Side-chain edits in a minibinder against an ester cyclase

The target was an ester cyclase from Sphingomonadaceae.

Target sequence: MSGAGSTDAIKAVAAIYYAEHAAPMEQSMRAIAEDVIYHNRPGAPTTLQLWKDRENRFRVAMSEITTTVHRQIAEGDLVTTHWTLEAVHSGRLMDYPASGRRIKMDSICIDRVVGGLVVEHWGVRNLLAVLRAIGAVPTFEPPRPDRTAA

Starting binder sequence: SLEDLTEEEAKERIRAVGVDVDDADELEALFNAQLVYYGVEAVEVEKDPKKLLRLVKFIIDFQGLTPEELAEIAEAARAS

In silico complex, binder last:
């Protein structure tokens, strides 16, 4: 069995968007199918155009974007990716001027990879982390679990 | 496609779902219902109608909420 089996191949395809997130969207989204089914909310899935529009709004408001892919788990044609995005809120995000604050968002996403393309995407996004980072709502630090050896 | 609403357009959307744009409690309920709709926890925020309107509008614009989705969210807020 080669080390570049179908599991490794689909992990690599799925990783492009996350690992190259700092690049222009044309580059980082190059493996996403034009007819991708994009699940960005509980209701009906949305389209690649809405995904791009949302990402552009975020991207124009942020600088110093860096990402880390921590791990991926694949089974069948599905890849789960655990990754972190860090950025500086250095531009206007809708009605909110730049705050200069640093965003750190830890995320888990699922991608279906068929024919070398991401054809379906699920993401749990931390919308509240964005709101807190830009100063739209008060900063909240939940109580730490009282564990040192959790 | 995703286009930012003007403040007046946002107010119209909010009024259309039966929420008083000058009532901080109603706006806060709608804002927290928007957060819950996206799977995040409700939060306490300053009871200022202008700030709360801006928060509700932010979610509409950022997530691309349709009038139909906003109506669904508003119904959920009333059912609390």
């Amino acid at each position: 069995m080669s080390g570049a089996g179908s599991t490794d191949a689909i992990k690599a395809v799925a990783a492009i968007y996350y690992a190259e997130h700092a690049a222009p969207m044309e580059q980082s989204m190059r493996a996403i199918a034009e007819d991708v089914i994009y699940h960005n909310r509980p209701g009906a899935p949305t389209t690649l155009q809405l995904w791009k529009d949302r990402e552009n709004r975020f991207r124009v408001a942020m600088s110093e974007i860096t990402t880390t892919v921590h791990r991926q788990i694949a089974e069948g044609d599905l890849v789960t990716t655990h990754w972190t995005l860090e950025a500086v809120h250095s531009g206007r995000l809708m009605d909110y001027p730049a705050s200069g604050r640093r965003i750190k968002m830890d995320s888990i996403c699922i991608d279906r990879v068929v024919g070398g393309l991401v054809v379906e995407h699920w993401g749990v996004r931390n919308l509240l982390a964005v709101l807190r980072a830009i100063g739209a709502v008060p900063t909240f630090e939940p109580p730490r679990p009282d564990r040192t050896a959790a | 496609s995703l286009e930012d609403l003007t403040e007046e357009e946002a107010k119209e959307r909010i009024r259309a779902v039966g929420v008083d744009v000058d009532d901080a409690d109603e706006l806060e309920a709608l804002f927290n219902a928007q957060l819950v709709y996206y799977g995040v926890e409700a939060v306490e925020v300053e009871k200022d109608p202008k700030k709360l309107l801006r928060l509700v509008k932010f979610i509409i614009d950022f997530q691309g909420l349709t009038p139909e989705e906003l109506a669904e969210i508003a119904e959920a807020a009333r059912a609390s």

All structures were predicted, and the binding outcomes were computed from them rather than measured.

Round 1 combined Leu2Lys and Phe31Met, which probably left the modelled binder holding the target about as tightly. In the binder's opening loop, Leu2 had touched target Leu50, Asp53 and Arg57, while Phe31 in helix 2 had rested against target Leu131 and Val137. The binder shifted, and neither replacement found a steady partner. The contacts did not explain why these losses cost so little. The starting design remained the baseline.

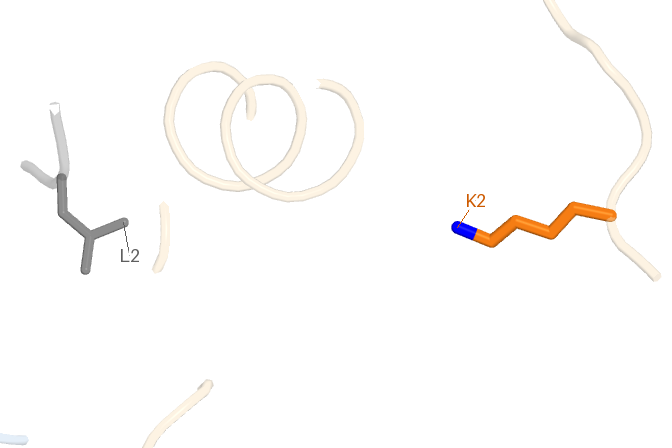
Leu2Lys, with the old binder laid onto the new pose, the old side chain gray and the new one orange; target residues, blue in close-ups, are too distant to appear here. Here and below, any dashes link polar atoms that lie close in one sampled model; the text goes by what most predictions agree on, which may be fewer bonds.

Round 2 paired Phe31Asp with Arg54Lys and was expected to weaken the complex. Binder Arg54, in helix 3, had lain against target Asp95 and Tyr96. The variant could not be placed reliably on the target. A carboxylate at position 31 would plausibly suit the target's nonpolar Leu131 and Val137 poorly, but the two edits could not be judged separately. Both were dropped.

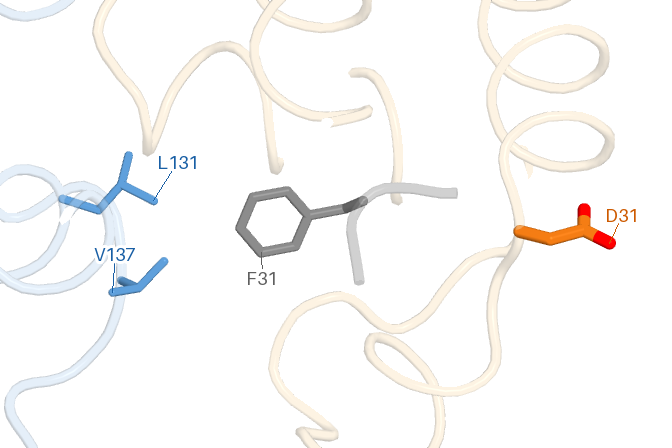
Phe31Asp laid onto the earlier design's pose, beside target Leu131 and Val137.

In round 3, the Gln63Asn variant was predicted to bind about as strongly as the baseline. Shortening this helix 3 amide exchanged a backbone hydrogen bond with target Arg41 for one with target Arg54. One polar link apparently stood in for the other, and Gln63 stayed.

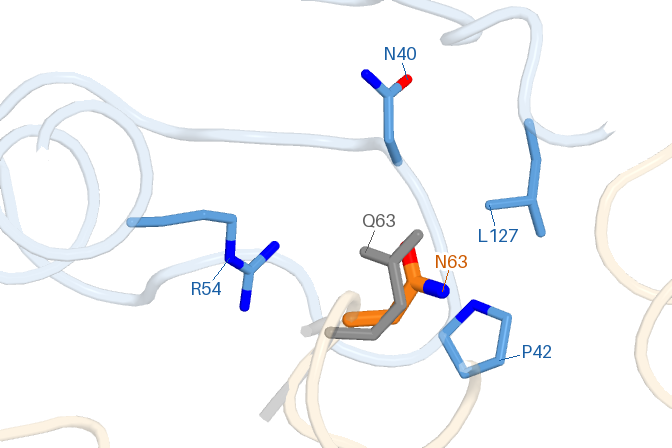
Gln63Asn with target Asn40, Pro42, Arg54 and Leu127.

Owing to Leu65Ala, in round 4, the modelled complex weakened. Leu65 lay in the binder loop after helix 3 and only grazed target Arg41, so its contacts offered little explanation. The variant had no dependable placement. The larger side chain may have supported the binder's own shape, and it was retained.

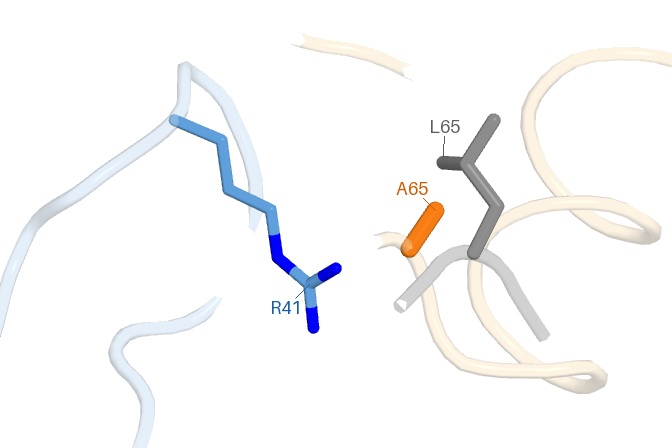
Leu65Ala laid onto the earlier design's pose, beside target Arg41.

Round 5 tried Glu44Met, which was predicted to leave the binder holding the target far less tightly. This loop glutamate had made only glancing contact with target Pro138, yet without it no reliable arrangement of the complex emerged. The contacts did not account for so large a loss, and the edit was discarded.

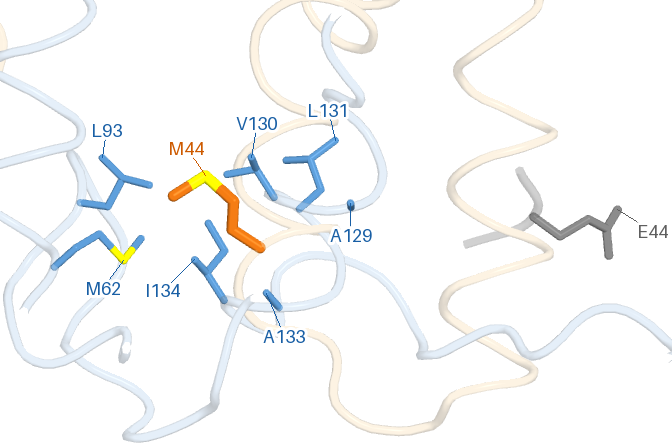
Glu44Met laid onto the earlier design's pose, with target residues including Val130, Leu131 and Ile134.

In round 6, Val40Asn was expected to strengthen the complex greatly. Valine, in the binder loop after helix 2, had merely brushed target Leu127 and Leu128. Asparagine settled against both and against target Asn126, and hydrogen-bonded to the backbones of the two leucines.

These leucines sat at the start of a target helix, where backbone groups commonly lack partners. A side-chain amide can satisfy such groups and valine cannot, which likely explained the gain. Although binder Phe58 lost contact with target Ile134, this variant became the baseline.

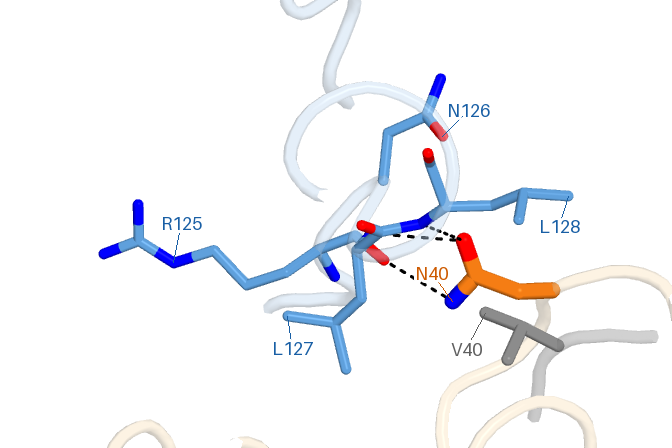
Val40Asn with target Arg125, Asn126, Leu127 and Leu128.

The round 7 variant, carrying Glu3Tyr and Asp4Glu in the opening loop, was predicted to bind more strongly. Glu3 had scarcely reached target Arg57, whereas tyrosine lay against target Leu50. At position 4, the longer acid kept contact with target Met94 and moved its salt bridge from target Arg57 to Arg92, though it also approached the like charge of target Asp95. Either the new packing or the new charge pairing could have helped. Both edits entered the baseline.

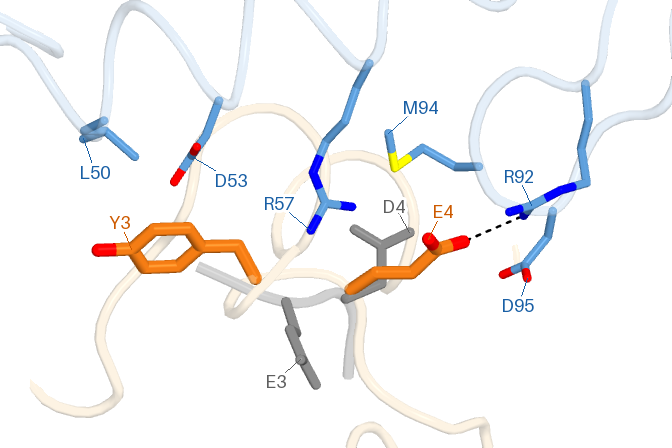
Asp4Glu and Glu3Tyr with target Leu50, Asp53, Arg57, Arg92, Met94 and Asp95.

With Val43Gln and Lys57Tyr together in round 8, the computed complex weakened sharply. Binder loop residue 43 still touched target Leu128, but now offered that nonpolar surface a polar amide. In helix 3, Lys57 had formed a salt bridge with target Asp95, and tyrosine made no lasting contact. Binder Glu4 also lost its bridge to target Arg92. The missing charge pairs may have outweighed gains such as a hydrogen bond from binder Tyr3 to target Asp95, although neither edit was tested alone. Neither was kept.

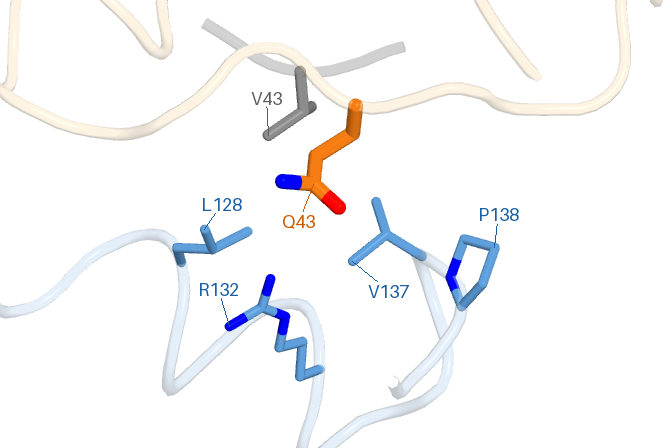
Val43Gln with target Leu128, Arg132, Val137 and Pro138.

Round 9 joined Phe58Val to Glu72Arg, probably leaving the modelled binder less tightly bound. From helix 3, binder Phe58 had spanned target Leu93, Met94, Tyr96 and Leu131; valine reached only Met94 and Tyr96. Binder Asn40 also lost its hydrogen bond to target Leu127. Position 72, in helix 4, had no steady target partner in either form, so the missing ring seemed the likelier cause, though this pair could not establish it. The baseline stood.

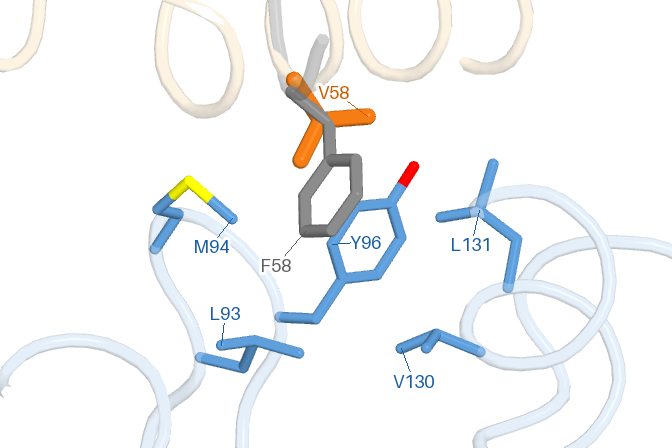
Phe58Val with target Leu93, Met94, Tyr96, Val130 and Leu131.

In round 10, Asn40Val and Glu72Tyr were expected to weaken the complex greatly. Valine still touched target Asn126 and Leu128, but both hydrogen bonds to the target backbone vanished, while binder Tyr72 found no regular partner. Since round 6 had isolated the opposite change at position 40, losing the amide probably explained most of the decline. Both edits were rejected.

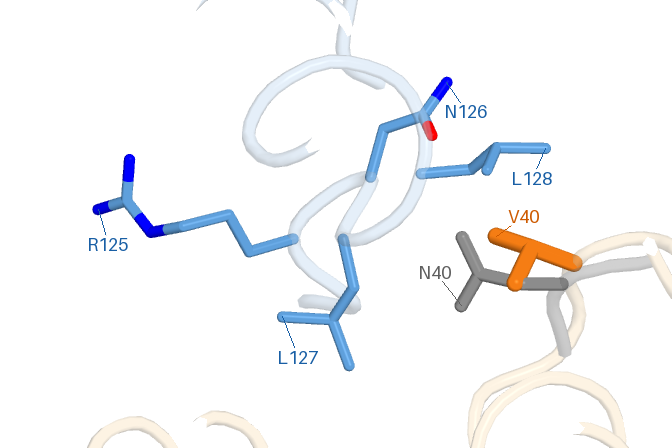
Asn40Val with target Arg125, Asn126, Leu127 and Leu128.

The Tyr37Phe variant of round 11 was predicted to bind about as strongly as the baseline. Without its hydroxyl, this helix 2 ring rested on target Pro42 instead of Arg41. The hydroxyl thus appeared dispensable, but removing it offered no advantage, and tyrosine stayed.

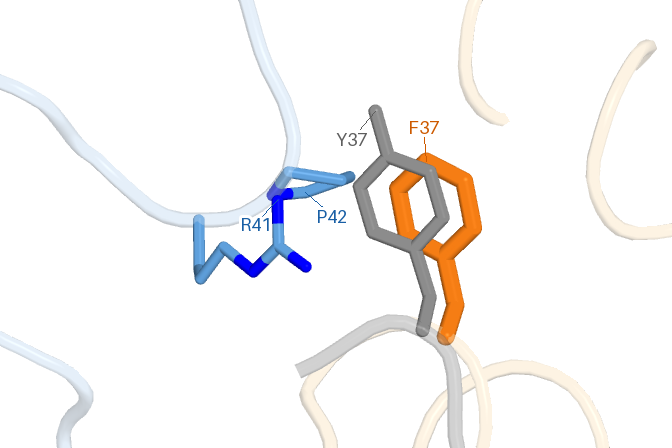
Tyr37Phe with target Arg41 and Pro42.

After Glu69Asp in round 12, the modelled complex held much as before. The shorter acid in helix 4 gave up its salt bridge with target Arg41 and touched target Pro42. Meanwhile, binder Tyr38 gained a hydrogen bond to the backbone of target Arg41, which may have compensated. The edit was not adopted.

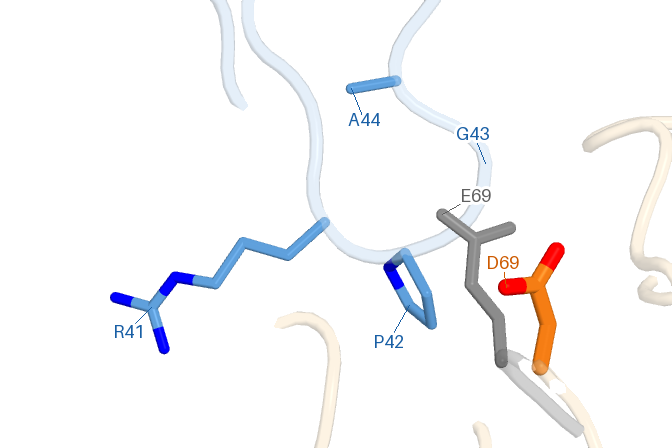
Glu69Asp with target Arg41, Pro42, Gly43 and Ala44.

Round 13 combined Ser1Trp with Glu69Asp, leaving predicted binding about as tight. Neither serine nor tryptophan engaged the target steadily from the binder's first position. This time Asp69 kept the salt bridge to target Arg41, while binder Asn40 lost some packing against target Asn126 and Leu127. Either acid therefore seemed acceptable at position 69. The baseline was unchanged.

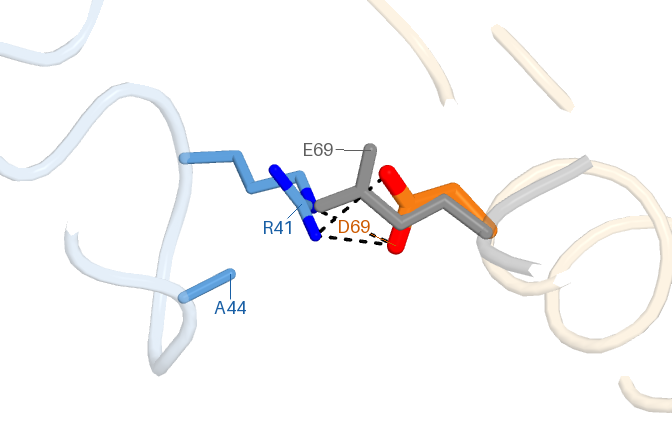
Glu69Asp with target Arg41 and Ala44.

In round 14, Tyr37Trp was expected to leave the strength of the complex essentially unchanged. Like phenylalanine before it, tryptophan traded contact with target Arg41 for contact with Pro42. This target loop apparently accommodated all three aromatic side chains without rewarding extra size, and Tyr37 was retained.

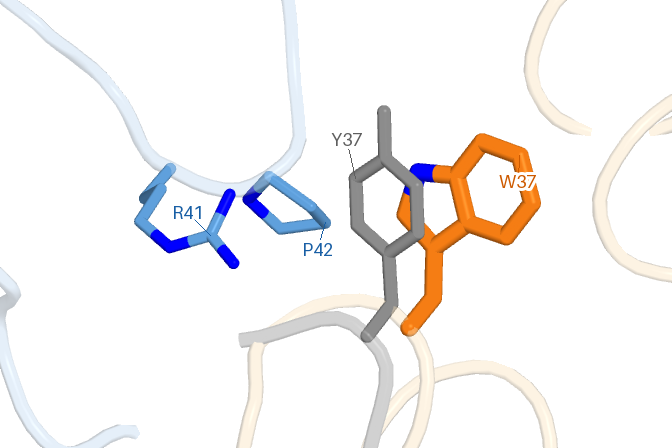
Tyr37Trp with target Arg41 and Pro42.

The round 15 variant, with Val45Ala and Phe58Glu, was predicted to bind far less strongly and could not be positioned with confidence. Binder loop residue Val45 had touched target Val137, and binder Phe58 had covered target Leu93, Met94, Tyr96 and Leu131. Trimming one hydrophobic side chain and putting a charge in place of the other plausibly spoiled both contacts, but their shares of the loss were unknown. Neither edit was carried forward.

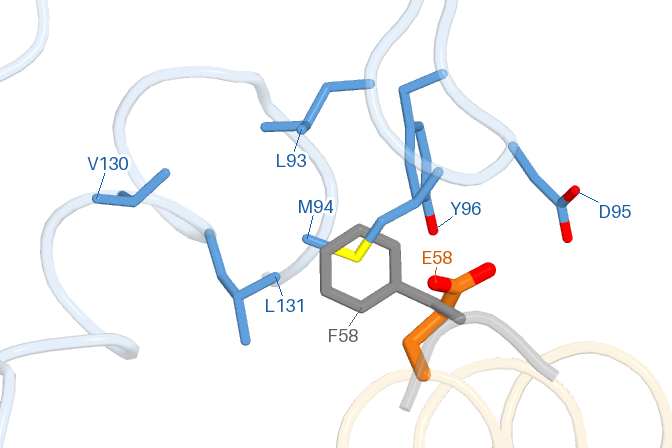
Phe58Glu with target Leu93, Met94, Asp95, Tyr96, Val130 and Leu131.

Owing to Gln63Glu, in round 16, the computed complex strengthened. In the baseline, this helix 3 glutamine lay against target Leu127. Glutamate preserved that contact and added packing and a salt bridge with target Arg54. Because the two side chains are nearly the same size, and neutral asparagine had brought no gain earlier, the negative charge was the likely benefit. This variant became the baseline.

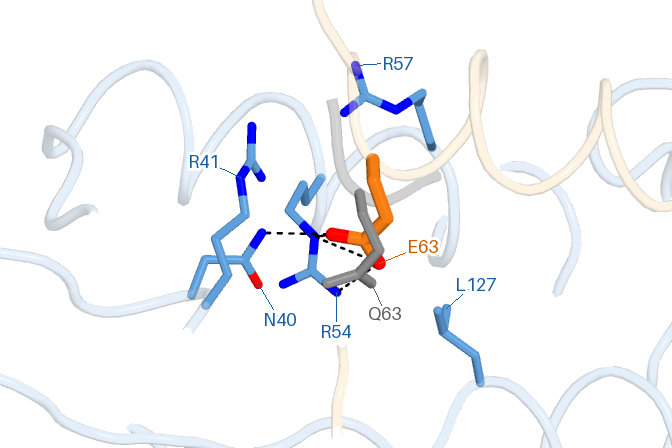
Gln63Glu with target Asn40, Arg41, Arg54, Arg57 and Leu127.

Round 17 tried Phe31Thr, which probably left the modelled binder far less tightly bound. The small polar side chain lost the ring's contact with target Leu131. Elsewhere, binder Glu4 lost its bridge to target Arg92, and binder Asn40 its hold on target Leu127. Methionine had been tolerated here in round 1 without a steady contact, albeit alongside another edit, so nonpolar bulk may have mattered for seating the binder as a whole. Phe31 stayed.

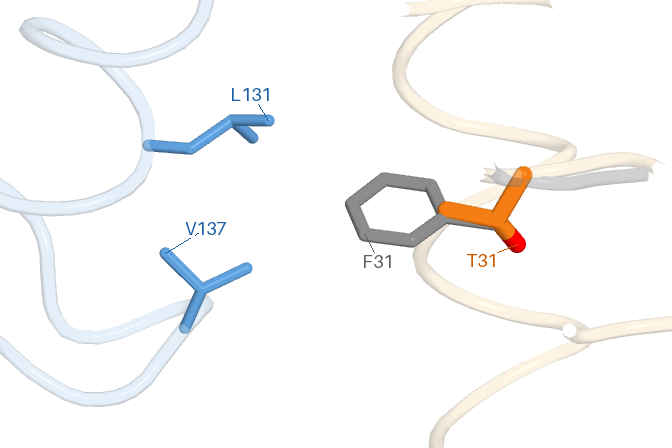
Phe31Thr with target Leu131 and Val137.

In round 18, Leu35Trp and Phe62Glu were expected to weaken the complex greatly. In helix 2, tryptophan extended leucine's contact with target Leu128 to Leu127 and Leu131. In helix 3, Phe62 had nestled among the target's Arg57, Phe58, Leu93, Met94 and Leu127. Glutamate formed salt bridges with target Arg57 and Arg125 but lost target Phe58 and Leu93, and binder Asn40 lost both hydrogen bonds to the target backbone.

The new salt bridges evidently did not offset the damage. Burying an acid among nonpolar residues may have been costly, or tryptophan may have crowded the binder's Asn40 loop. The pair could not distinguish these explanations, and both edits were dropped.

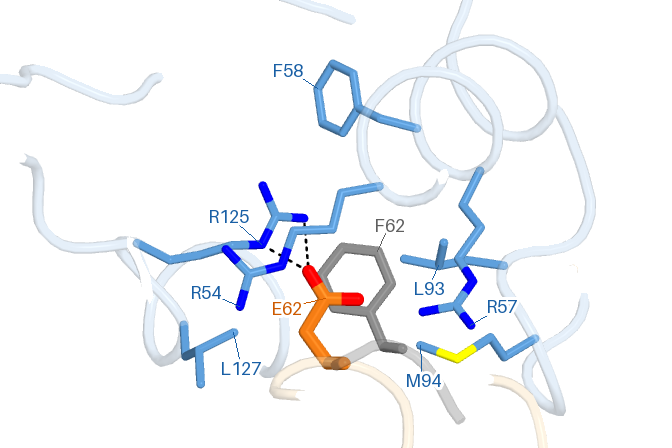
Phe62Glu with target Arg54, Arg57, Phe58, Leu93, Met94, Arg125 and Leu127.

In round 19, the variant with Phe58Val alone was predicted to bind less strongly. Valine again kept target Met94 and Tyr96 but lost Leu93 and Leu131. Binder Leu55 also parted from target Leu131, and binder Asn40 lost packing against target Leu127. This edit was thus enough to produce a decline like that of round 9, presumably because valine was too small to span the patch. It was not kept.

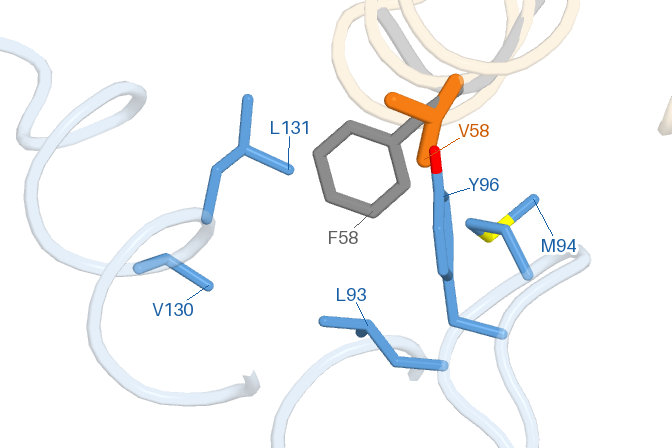
Phe58Val with target Leu93, Met94, Tyr96, Val130 and Leu131.

The best design overall was the baseline set in round 16, carrying Glu3Tyr, Asp4Glu, Val40Asn and Gln63Glu. Its interface was modelled with confidence, and its predicted binding ranked far above that of the start.

Final binder sequence: SLYELTEEEAKERIRAVGVDVDDADELEALFNAQLVYYGNEAVEVEKDPKKLLRLVKFIIDFEGLTPEELAEIAEAARAS

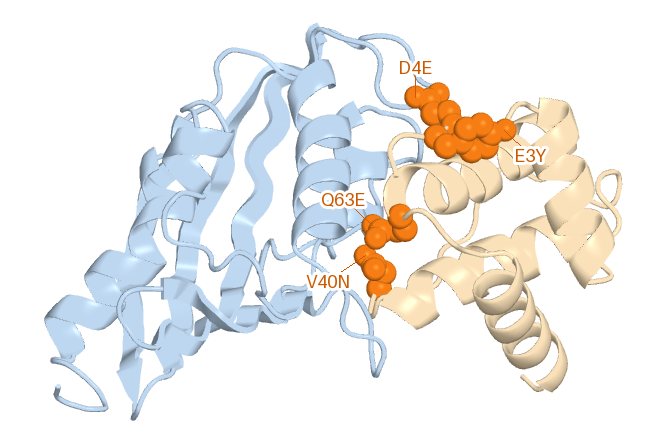
The whole final complex, with the target pale blue, the binder pale orange and the side chains that differ from the start as orange spheres.

Against this target, the predictions favored a hydrophobic contact surface supported by well-placed polar groups. The clearest preference was for asparagine at binder position 40, hydrogen-bonded to the backbone of target Leu127 and Leu128. Large nonpolar side chains were favored at binder position 31, beside target Leu131, and at position 58, where phenylalanine spanned target Leu93, Met94, Tyr96 and Leu131. Glutamate was preferred at binder position 63, opposite target Arg54.

On the less certain evidence of paired edits, the predictions also favored binder Tyr3 with Glu4, nonpolar Leu35, Val43, Val45 and Phe62, and Lys57 facing target Asp95. Binder position 37 accepted any of three aromatic side chains, and position 69 either acid. The changes to avoid were removing the amide at 40, placing small side chains at 31 or 58, and probably introducing acids at 31, 58 or 62. The predictions also favored keeping binder Glu44 and Leu65, even though both had made little contact with the target.